Side-chain replacements in an antibody Fv directed at a flavin reductase-like protein

The target was a flavin reductase-like domain-containing protein from Actinomycetes: MPEGVRTQTKGAADAGPPPGPEEFRAVLSRLASGVVAVTGLDSEGRPAGLTVSSFVSVSLDPPLVSFCVARTSRTWPLLRAGGRVCVNILSEGQAADAARFAVRDADRFGGVRWRPSPAGLPVLDGGLAWLECTVREEHGAGDHDIVICHVDRLRGTGEAGPLVRFRGGYGRLEPSFD

The starting Fv, numbered sequentially along VH and VL, was: VH: EVQLVQSGPELKKPGASVKVSCKASGYGSTHYVLNWVRQAPGQGLEWMGWIITETGQPTYADDFKGRFVFSLDTSVSTAYLQISSLKAEDTAVYYCERIGPFFNWGQGTLVTVSS VL: DIQVTQSPSSLSASVGDRVTITCITSTDISNFVNWYQQKPGKVPKLLISGASDLEPGVPSRFSGSGSGTDFTLTISSLQPEDVATYYCLQVYDDPRTFGQGTKVEIK

Here is the predicted structure of the unmutated complex.
Amino acid sequence: MPEGVRTQTKGAADAGPPPGPEEFRAVLSRLASGVVAVTGLDSEGRPAGLTVSSFVSVSLDPPLVSFCVARTSRTWPLLRAGGRVCVNILSEGQAADAARFAVRDADRFGGVRWRPSPAGLPVLDGGLAWLECTVREEHGAGDHDIVICHVDRLRGTGEAGPLVRFRGGYGRLEPSFD
Amino acid sequence: EVQLVQSGPELKKPGASVKVSCKASGYGSTHYVLNWVRQAPGQGLEWMGWIITETGQPTYADDFKGRFVFSLDTSVSTAYLQISSLKAEDTAVYYCERIGPFFNWGQGTLVTVSS
Amino acid sequence: DIQVTQSPSSLSASVGDRVTITCITSTDISNFVNWYQQKPGKVPKLLISGASDLEPGVPSRFSGSGSGTDFTLTISSLQPEDVATYYCLQVYDDPRTFGQGTKVEIK
């Protein structure tokens, strides 16, 4: 009965404790990522937004994207209640916008320039692209939820370089050398 | 739910001014994007522009830059369309429309300009 | 400005008929089209956003299709309460632009 466990417990007995949050973040932050602001309207019509660097495409047909939100987010329940969100792909000039939506603050849109999408969702000025999305699914995964959205509309809007998250900071993509 | 109630009909002479109001009331009425749409008698709908109530920032279609001014009084949840130097061709029904989270229309305000 | 040409300008059909209304835009606007219904003497009402997304409470006999420059509103089985003028609106660029409207009547 326990022979398969004995073979594998050699590996378990040699494994140290799992990585703590600090080491996990330090190592994972070496993976450069794009930065998006997920924006929407709450039930009162007020704009809300949160910054995400876990955004990826999932499917071409149907067109699906995903991102992860912390279960402790106070902003995500506001956005989810509306059922529709805008994903703003941020440009290198938008580090201030990214920082603004990364903190817990009641007035995140004070001083932010935006225009409405066709559904009235906040589209941030100066971005590279935006996607108008319908929330489809949420899957619990530890201390985060994986959110899957259907892309209803999308548009490329800018030629600037992207905002990049790397080693806990914001940077930019270096231009090619030709 | 959210209601948009517009001011009553106006009869004006050419050269006068008019101020149409659009009052939002009900649940979820404080923050929205508001379109202004014109419909001349027997004609189709014409987009005039919008105002974002959060910022007070207006955008106008080209034909409506100048004599047409969108404004807000947030203390009473009311948007305004002011038309100066009225012309006969300004005779129309003027609608306000809310964009998101719900789409709804005011009842329209007939402005009649006659010499 | 993006021009929107709507056709036909009017049509007359029997109850139960399939009705098709077309909008053509001067440039590729992806799926950035809304459709509105205005019944006689009433305010306009949004039926469809994003070319094909039915608004809540809109009967399933209404459908929208198209992408790029050619867009269609279809009423699969015309009902008496569908007597109205229908408008498309491009929402791709400012200024937003309505089609001229299609008046739908019952024979």

All complexes were modeled, and every binding outcome was predicted from them rather than measured.

The first candidate was VL Asn31Ile, in CDR-L1, where the asparagine hydrogen-bonded to the backbone of target Asp152. Once this replacement was made, the binder was predicted to grip the target far more loosely than the starting design did. No reliable binding geometry emerged, possibly because isoleucine has no polar group to offer the target backbone. Asparagine was retained.

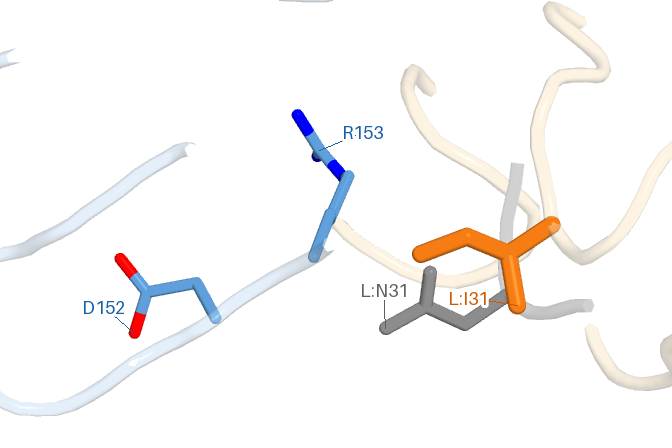
VL Asn31Ile beside target Asp152 and Arg153, with the old side chain in gray, the new one in orange and target residues in blue. Dashes in these pictures mark polar contacts in a single prediction; the text follows the consensus of the predictions, so the two can differ.

VL Ser49Phe altered a framework serine that only grazed target Arg153. Against the target, this variant was predicted to perform better than the starting design, and it became the best design so far. The ring lay against target Arg84, Pro118, Ala119 and Arg153, and VL Asn31 gained a hydrogen bond to that last arginine. Covering surface beyond the reach of serine may have helped.

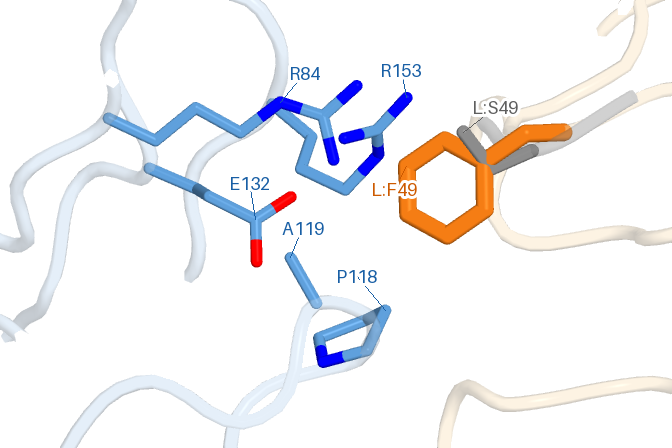
VL Ser49Phe with target Arg84, Pro118, Ala119 and Arg153.

In VL Phe32Tyr + Val91Ile + Tyr92Gly, the original phenylalanine contacted target Pro118, Trp130 and Arg153, and the valine shared Pro118. The original tyrosine rested on target Arg155 and hydrogen-bonded to it through its backbone. The combination likely disfavored complex formation, by a large predicted margin, and was dropped. The Fv could not be placed with confidence. Glycine may have removed support and loosened CDR-L3, but its effect was not isolated.

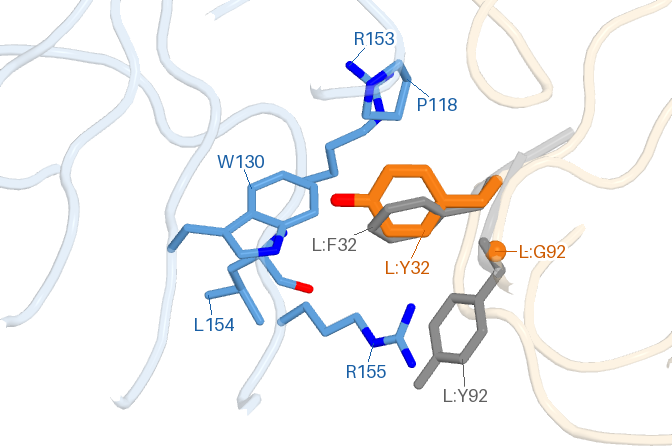
VL Phe32Tyr and Tyr92Gly, overlaid on the earlier design's pose, with target Pro118, Trp130, Arg153 and Arg155.

Next came VH Ser29Ala + His31Tyr + Glu54Tyr. In CDR-H1, the serine had no stable contact and the histidine touched target Gly45 and Arg46, while in CDR-H2 the glutamate met target Pro47. Within the binder, these changes increased predicted affinity, and all three were carried forward. VH Tyr31 kept the histidine's contacts and added a backbone-to-backbone hydrogen bond with target Glu44, VH Tyr54 spread over target Arg46, Pro47 and Phe109, and VH Ala29 remained unengaged. Broader aromatic packing and removal of a negative charge near target Asp107 plausibly outweighed the contacts lost by VH Val33, Pro101 and Phe103.

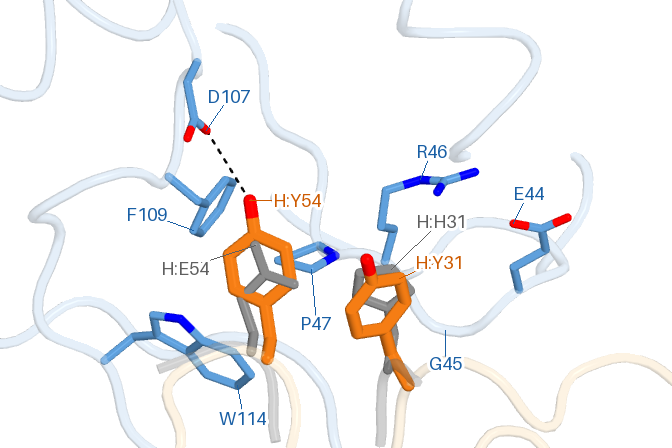
VH His31Tyr and Glu54Tyr with target Glu44, Gly45, Arg46, Pro47, Asp107 and Phe109.

VH Tyr54Phe + VL Phe49Trp + VL Gly50Trp changed the rings lying over target Pro47 and Pro118, respectively, and a CDR-L2 glycine that brushed target Arg153. Given these replacements, binding was expected to be greatly diminished, and none was kept. No dependable complex was obtained, so crowding by adjacent tryptophans could not be distinguished from loss of the tyrosine hydroxyl.

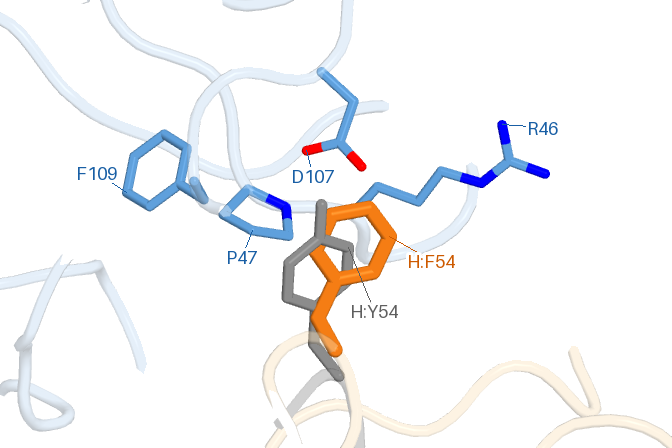
VH Tyr54Phe with target Arg46, Pro47, Asp107 and Phe109.

VH Tyr31Phe + VL Gly50Glu + VL Arg96Phe involved the tyrosine lying along target Glu44 to Arg46, the glycine near target Arg153, and a CDR-L3 arginine skirting target Pro116 to Pro118. The bottom line was much poorer predicted binding, and the set was discarded. The binding geometry was uncertain, and the loss could have come from the missing hydroxyl or from either change in charge.

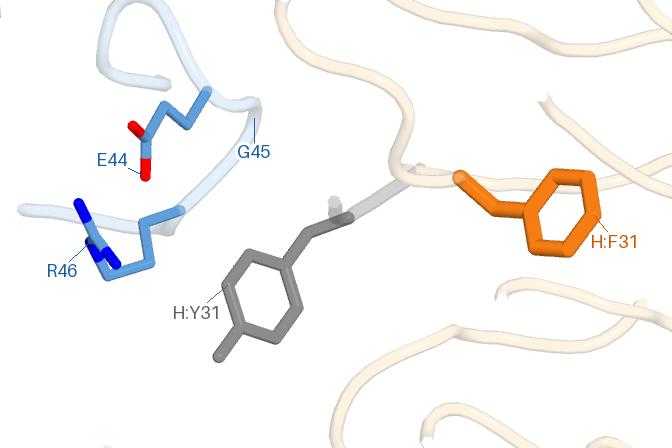
VH Tyr31Phe, overlaid on the earlier design's pose, with target Glu44, Gly45 and Arg46.

The reversion VL Phe49Ser removed the ring that contacted target Arg84, Pro118, Ala119 and Arg153. With serine restored, the binder was predicted to grip about as tightly as the best design so far, which kept its phenylalanine. The serine made no lasting contact, while VL Phe32 picked up target Leu154. The ring thus appeared dispensable in this background despite its earlier benefit, a difference the contacts did not clearly explain.

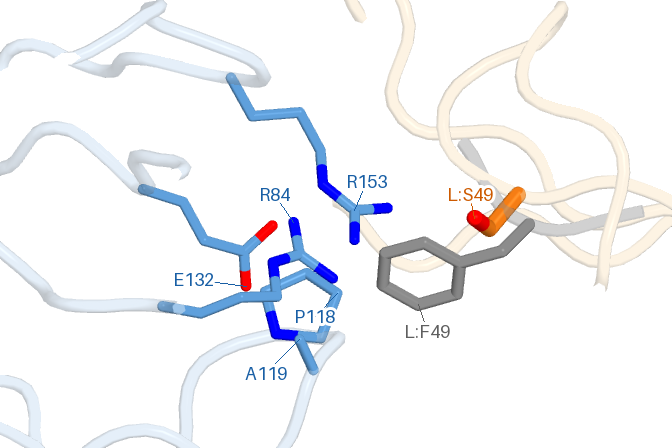
VL Phe49Ser with target Arg84, Pro118, Ala119 and Arg153.

VH Tyr31His + Tyr54Glu + Phe103Trp reverted the tyrosines covering target Glu44 to Pro47 and Phe109, and enlarged a CDR-H3 residue in slight contact with target Pro118 and Ala119. This variant was predicted to perform far worse against the target and was set aside. VH His31 hydrogen-bonded to target Arg46 but lacked the bond to Glu44. VH Glu54 packed only against target Pro47 and brought its charge close to Asp107. VH Trp103 stayed peripheral, and contacts shifted elsewhere, with VL Phe49 losing part of its footprint. Repulsion and reduced packing were plausible causes, although the tryptophan could also have contributed.

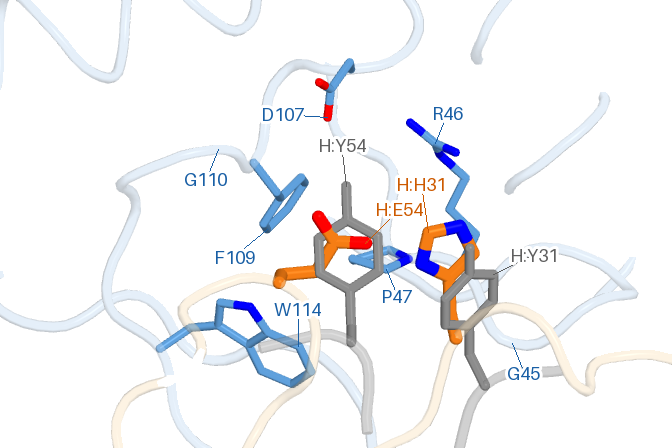
VH Tyr54Glu and Tyr31His with target Gly45, Arg46, Pro47, Asp107 and Phe109.

VH Tyr31Phe + VH Trp50Tyr + VL Asp93Gly affected the tyrosine bonded to target Glu44, a CDR-H2 tryptophan on target Pro116, and a CDR-L3 aspartate salt-bridged to target Arg155. As modeled, the set likely disfavored complex formation, and it was not adopted. VH Tyr50 still met the proline, but VH Phe31 had no persistent contact and VL Gly93 scarcely reached the arginine. Either the disengaged ring or the missing salt bridge could have accounted for the decline.

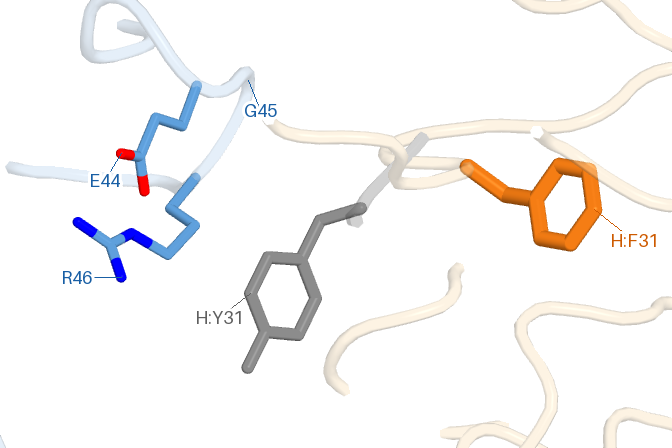
VH Tyr31Phe with target Glu44, Gly45 and Arg46.

VL Asp94Glu lengthened a CDR-L3 aspartate that had paired with target Arg115 in the starting complex but lacked a stable partner in the best design so far. The change increased the binder's predicted affinity and was carried forward. Glutamate formed a salt bridge with target Arg115, probably because its extra methylene brought the same charge within easier reach.

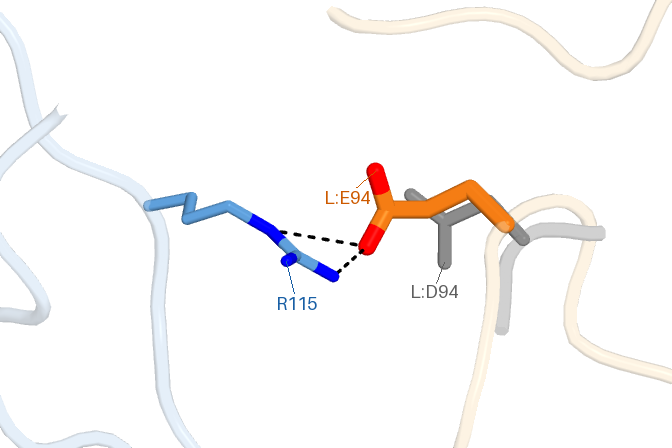
VL Asp94Glu with target Arg115.

VH Tyr31Lys + VH Pro101Leu + VL Tyr92Val replaced the tyrosines on target Arg46 and Arg155, along with a CDR-H3 proline at the fringe of target Leu41 and Ala119. Given this combination, sharply diminished binding was expected, and it was rejected. No trustworthy arrangement of the complex was found. Lysine may have been repelled by target Arg46, and losing two aromatic rings may have added to the cost.

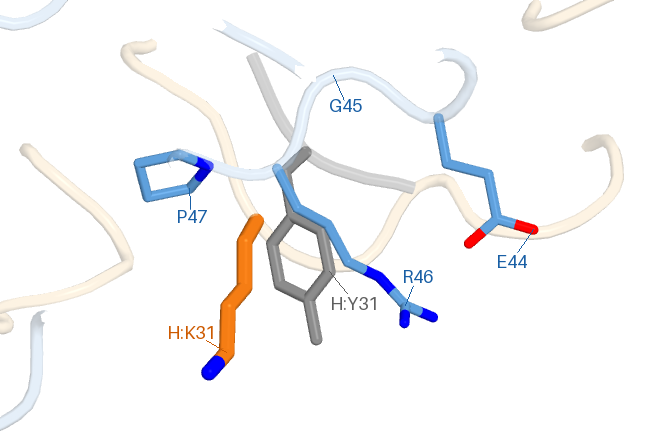
VH Tyr31Lys with target Glu44, Gly45, Arg46 and Pro47.

VL Val91Leu enlarged the CDR-L3 side chain resting on target Pro118. The net prediction was essentially unaffected binding, so valine stayed. Leucine touched the same proline, suggesting that either aliphatic residue could supply this nonpolar contact.

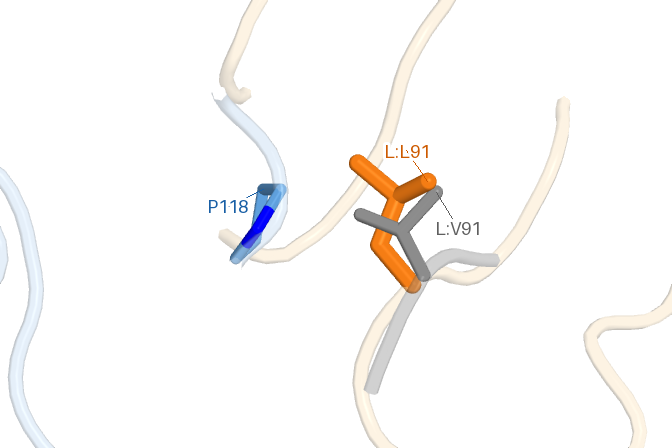
VL Val91Leu with target Pro118.

VH Tyr54Gln exchanged a tyrosine that covered target Arg46, Pro47 and Phe109 and by now also hydrogen-bonded to Asp107. Once it was replaced, the binder was predicted to hold the target far more loosely, and tyrosine was retained. Glutamine still touched target Pro47 and Phe109 and hydrogen-bonded to Trp114 and the Phe109 backbone. However, its links to target Arg46 and Asp107 were gone, as was the bond from VH Tyr31 to target Glu44. New hydrogen bonds apparently could not substitute for the tyrosine's broad ring and hydroxyl.

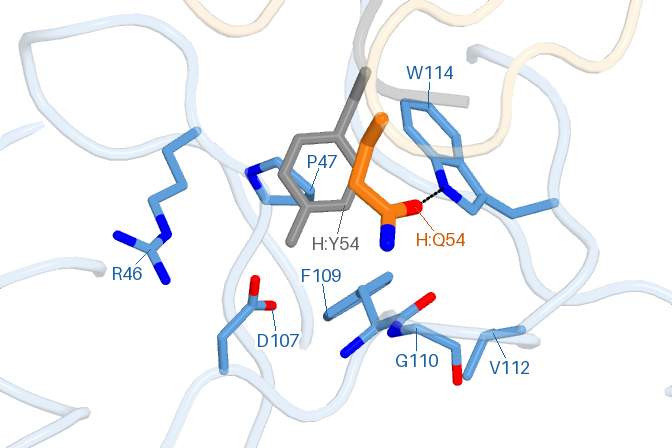
VH Tyr54Gln with target Arg46, Pro47, Asp107, Phe109 and Trp114.

VH Thr30Lys changed a CDR-H1 threonine in glancing contact with target Glu44. The variant was predicted to perform on par with the best design so far and was not taken up. Lysine sat near the like charge of target Arg46, and VH Tyr54 lost its bond to target Asp107. The contacts did not explain why this carried no evident penalty.

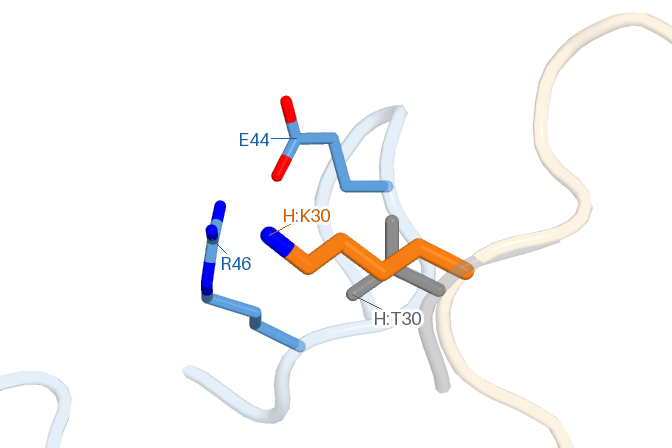
VH Thr30Lys with target Glu44 and Arg46.

VL Phe49Leu put an aliphatic side chain in place of the ring spanning target Arg84, Pro118, Ala119 and Arg153. By prediction, this likely left complex formation unaffected, and phenylalanine remained. Leucine kept only the proline and alanine contacts, and VL Asn31 lost its bond to target Arg153. New packing by VH Ile99, Pro101 and Phe103 may have compensated, although the tolerance of serine also suggested that the position had become permissive.

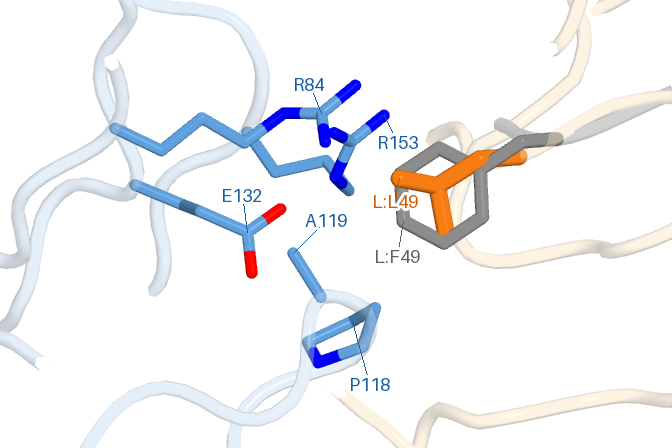
VL Phe49Leu with target Arg84, Pro118, Ala119 and Arg153.

The best design overall combined VH Ser29Ala + His31Tyr + Glu54Tyr with VL Ser49Phe + Asp94Glu. It was predicted to bind far better than the starting Fv, through a confidently modeled interface, and had this sequence: VH: EVQLVQSGPELKKPGASVKVSCKASGYGATYYVLNWVRQAPGQGLEWMGWIITYTGQPTYADDFKGRFVFSLDTSVSTAYLQISSLKAEDTAVYYCERIGPFFNWGQGTLVTVSS VL: DIQVTQSPSSLSASVGDRVTITCITSTDISNFVNWYQQKPGKVPKLLIFGASDLEPGVPSRFSGSGSGTDFTLTISSLQPEDVATYYCLQVYDEPRTFGQGTKVEIK

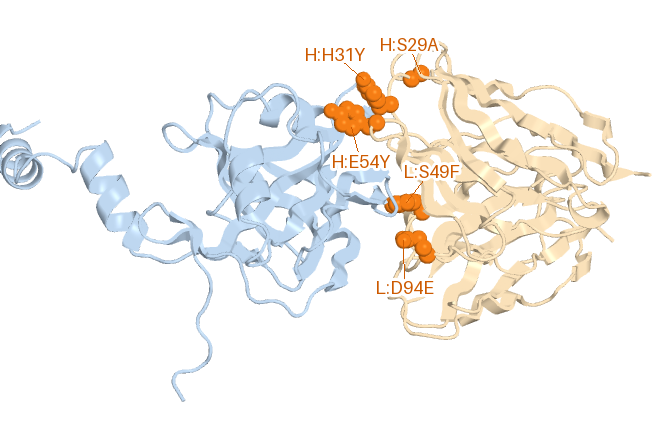
The final complex, with the target in pale blue, the binder in pale orange and side chains that differ from the start as orange spheres.

Overall, the predictions favored tyrosines at VH positions 31 and 54, covering target Glu44 to Pro47 and Phe109. Nonpolar side chains lined the neighboring stretch of the target, with VH Val33, Trp50 and Ile52 around its Trp114 and Pro116, and VL Phe32 and Val91 on its Pro118. Leucine served equally at VL position 91, and phenylalanine at VL position 49 helped initially but later appeared optional. The favored polar partners were VL Asn31 for the target Asp152 backbone, VL Glu94 for target Arg115 and, less certainly, VL Tyr92 and Asp93 for target Arg155. Single replacements argued against isoleucine at VL position 31 and glutamine at VH position 54. Combined replacements, which gave weaker evidence, argued against an acid near target Asp107, any tested substitute for VH Tyr31, larger residues at VL position 50, and smaller ones at VL positions 92 and 93.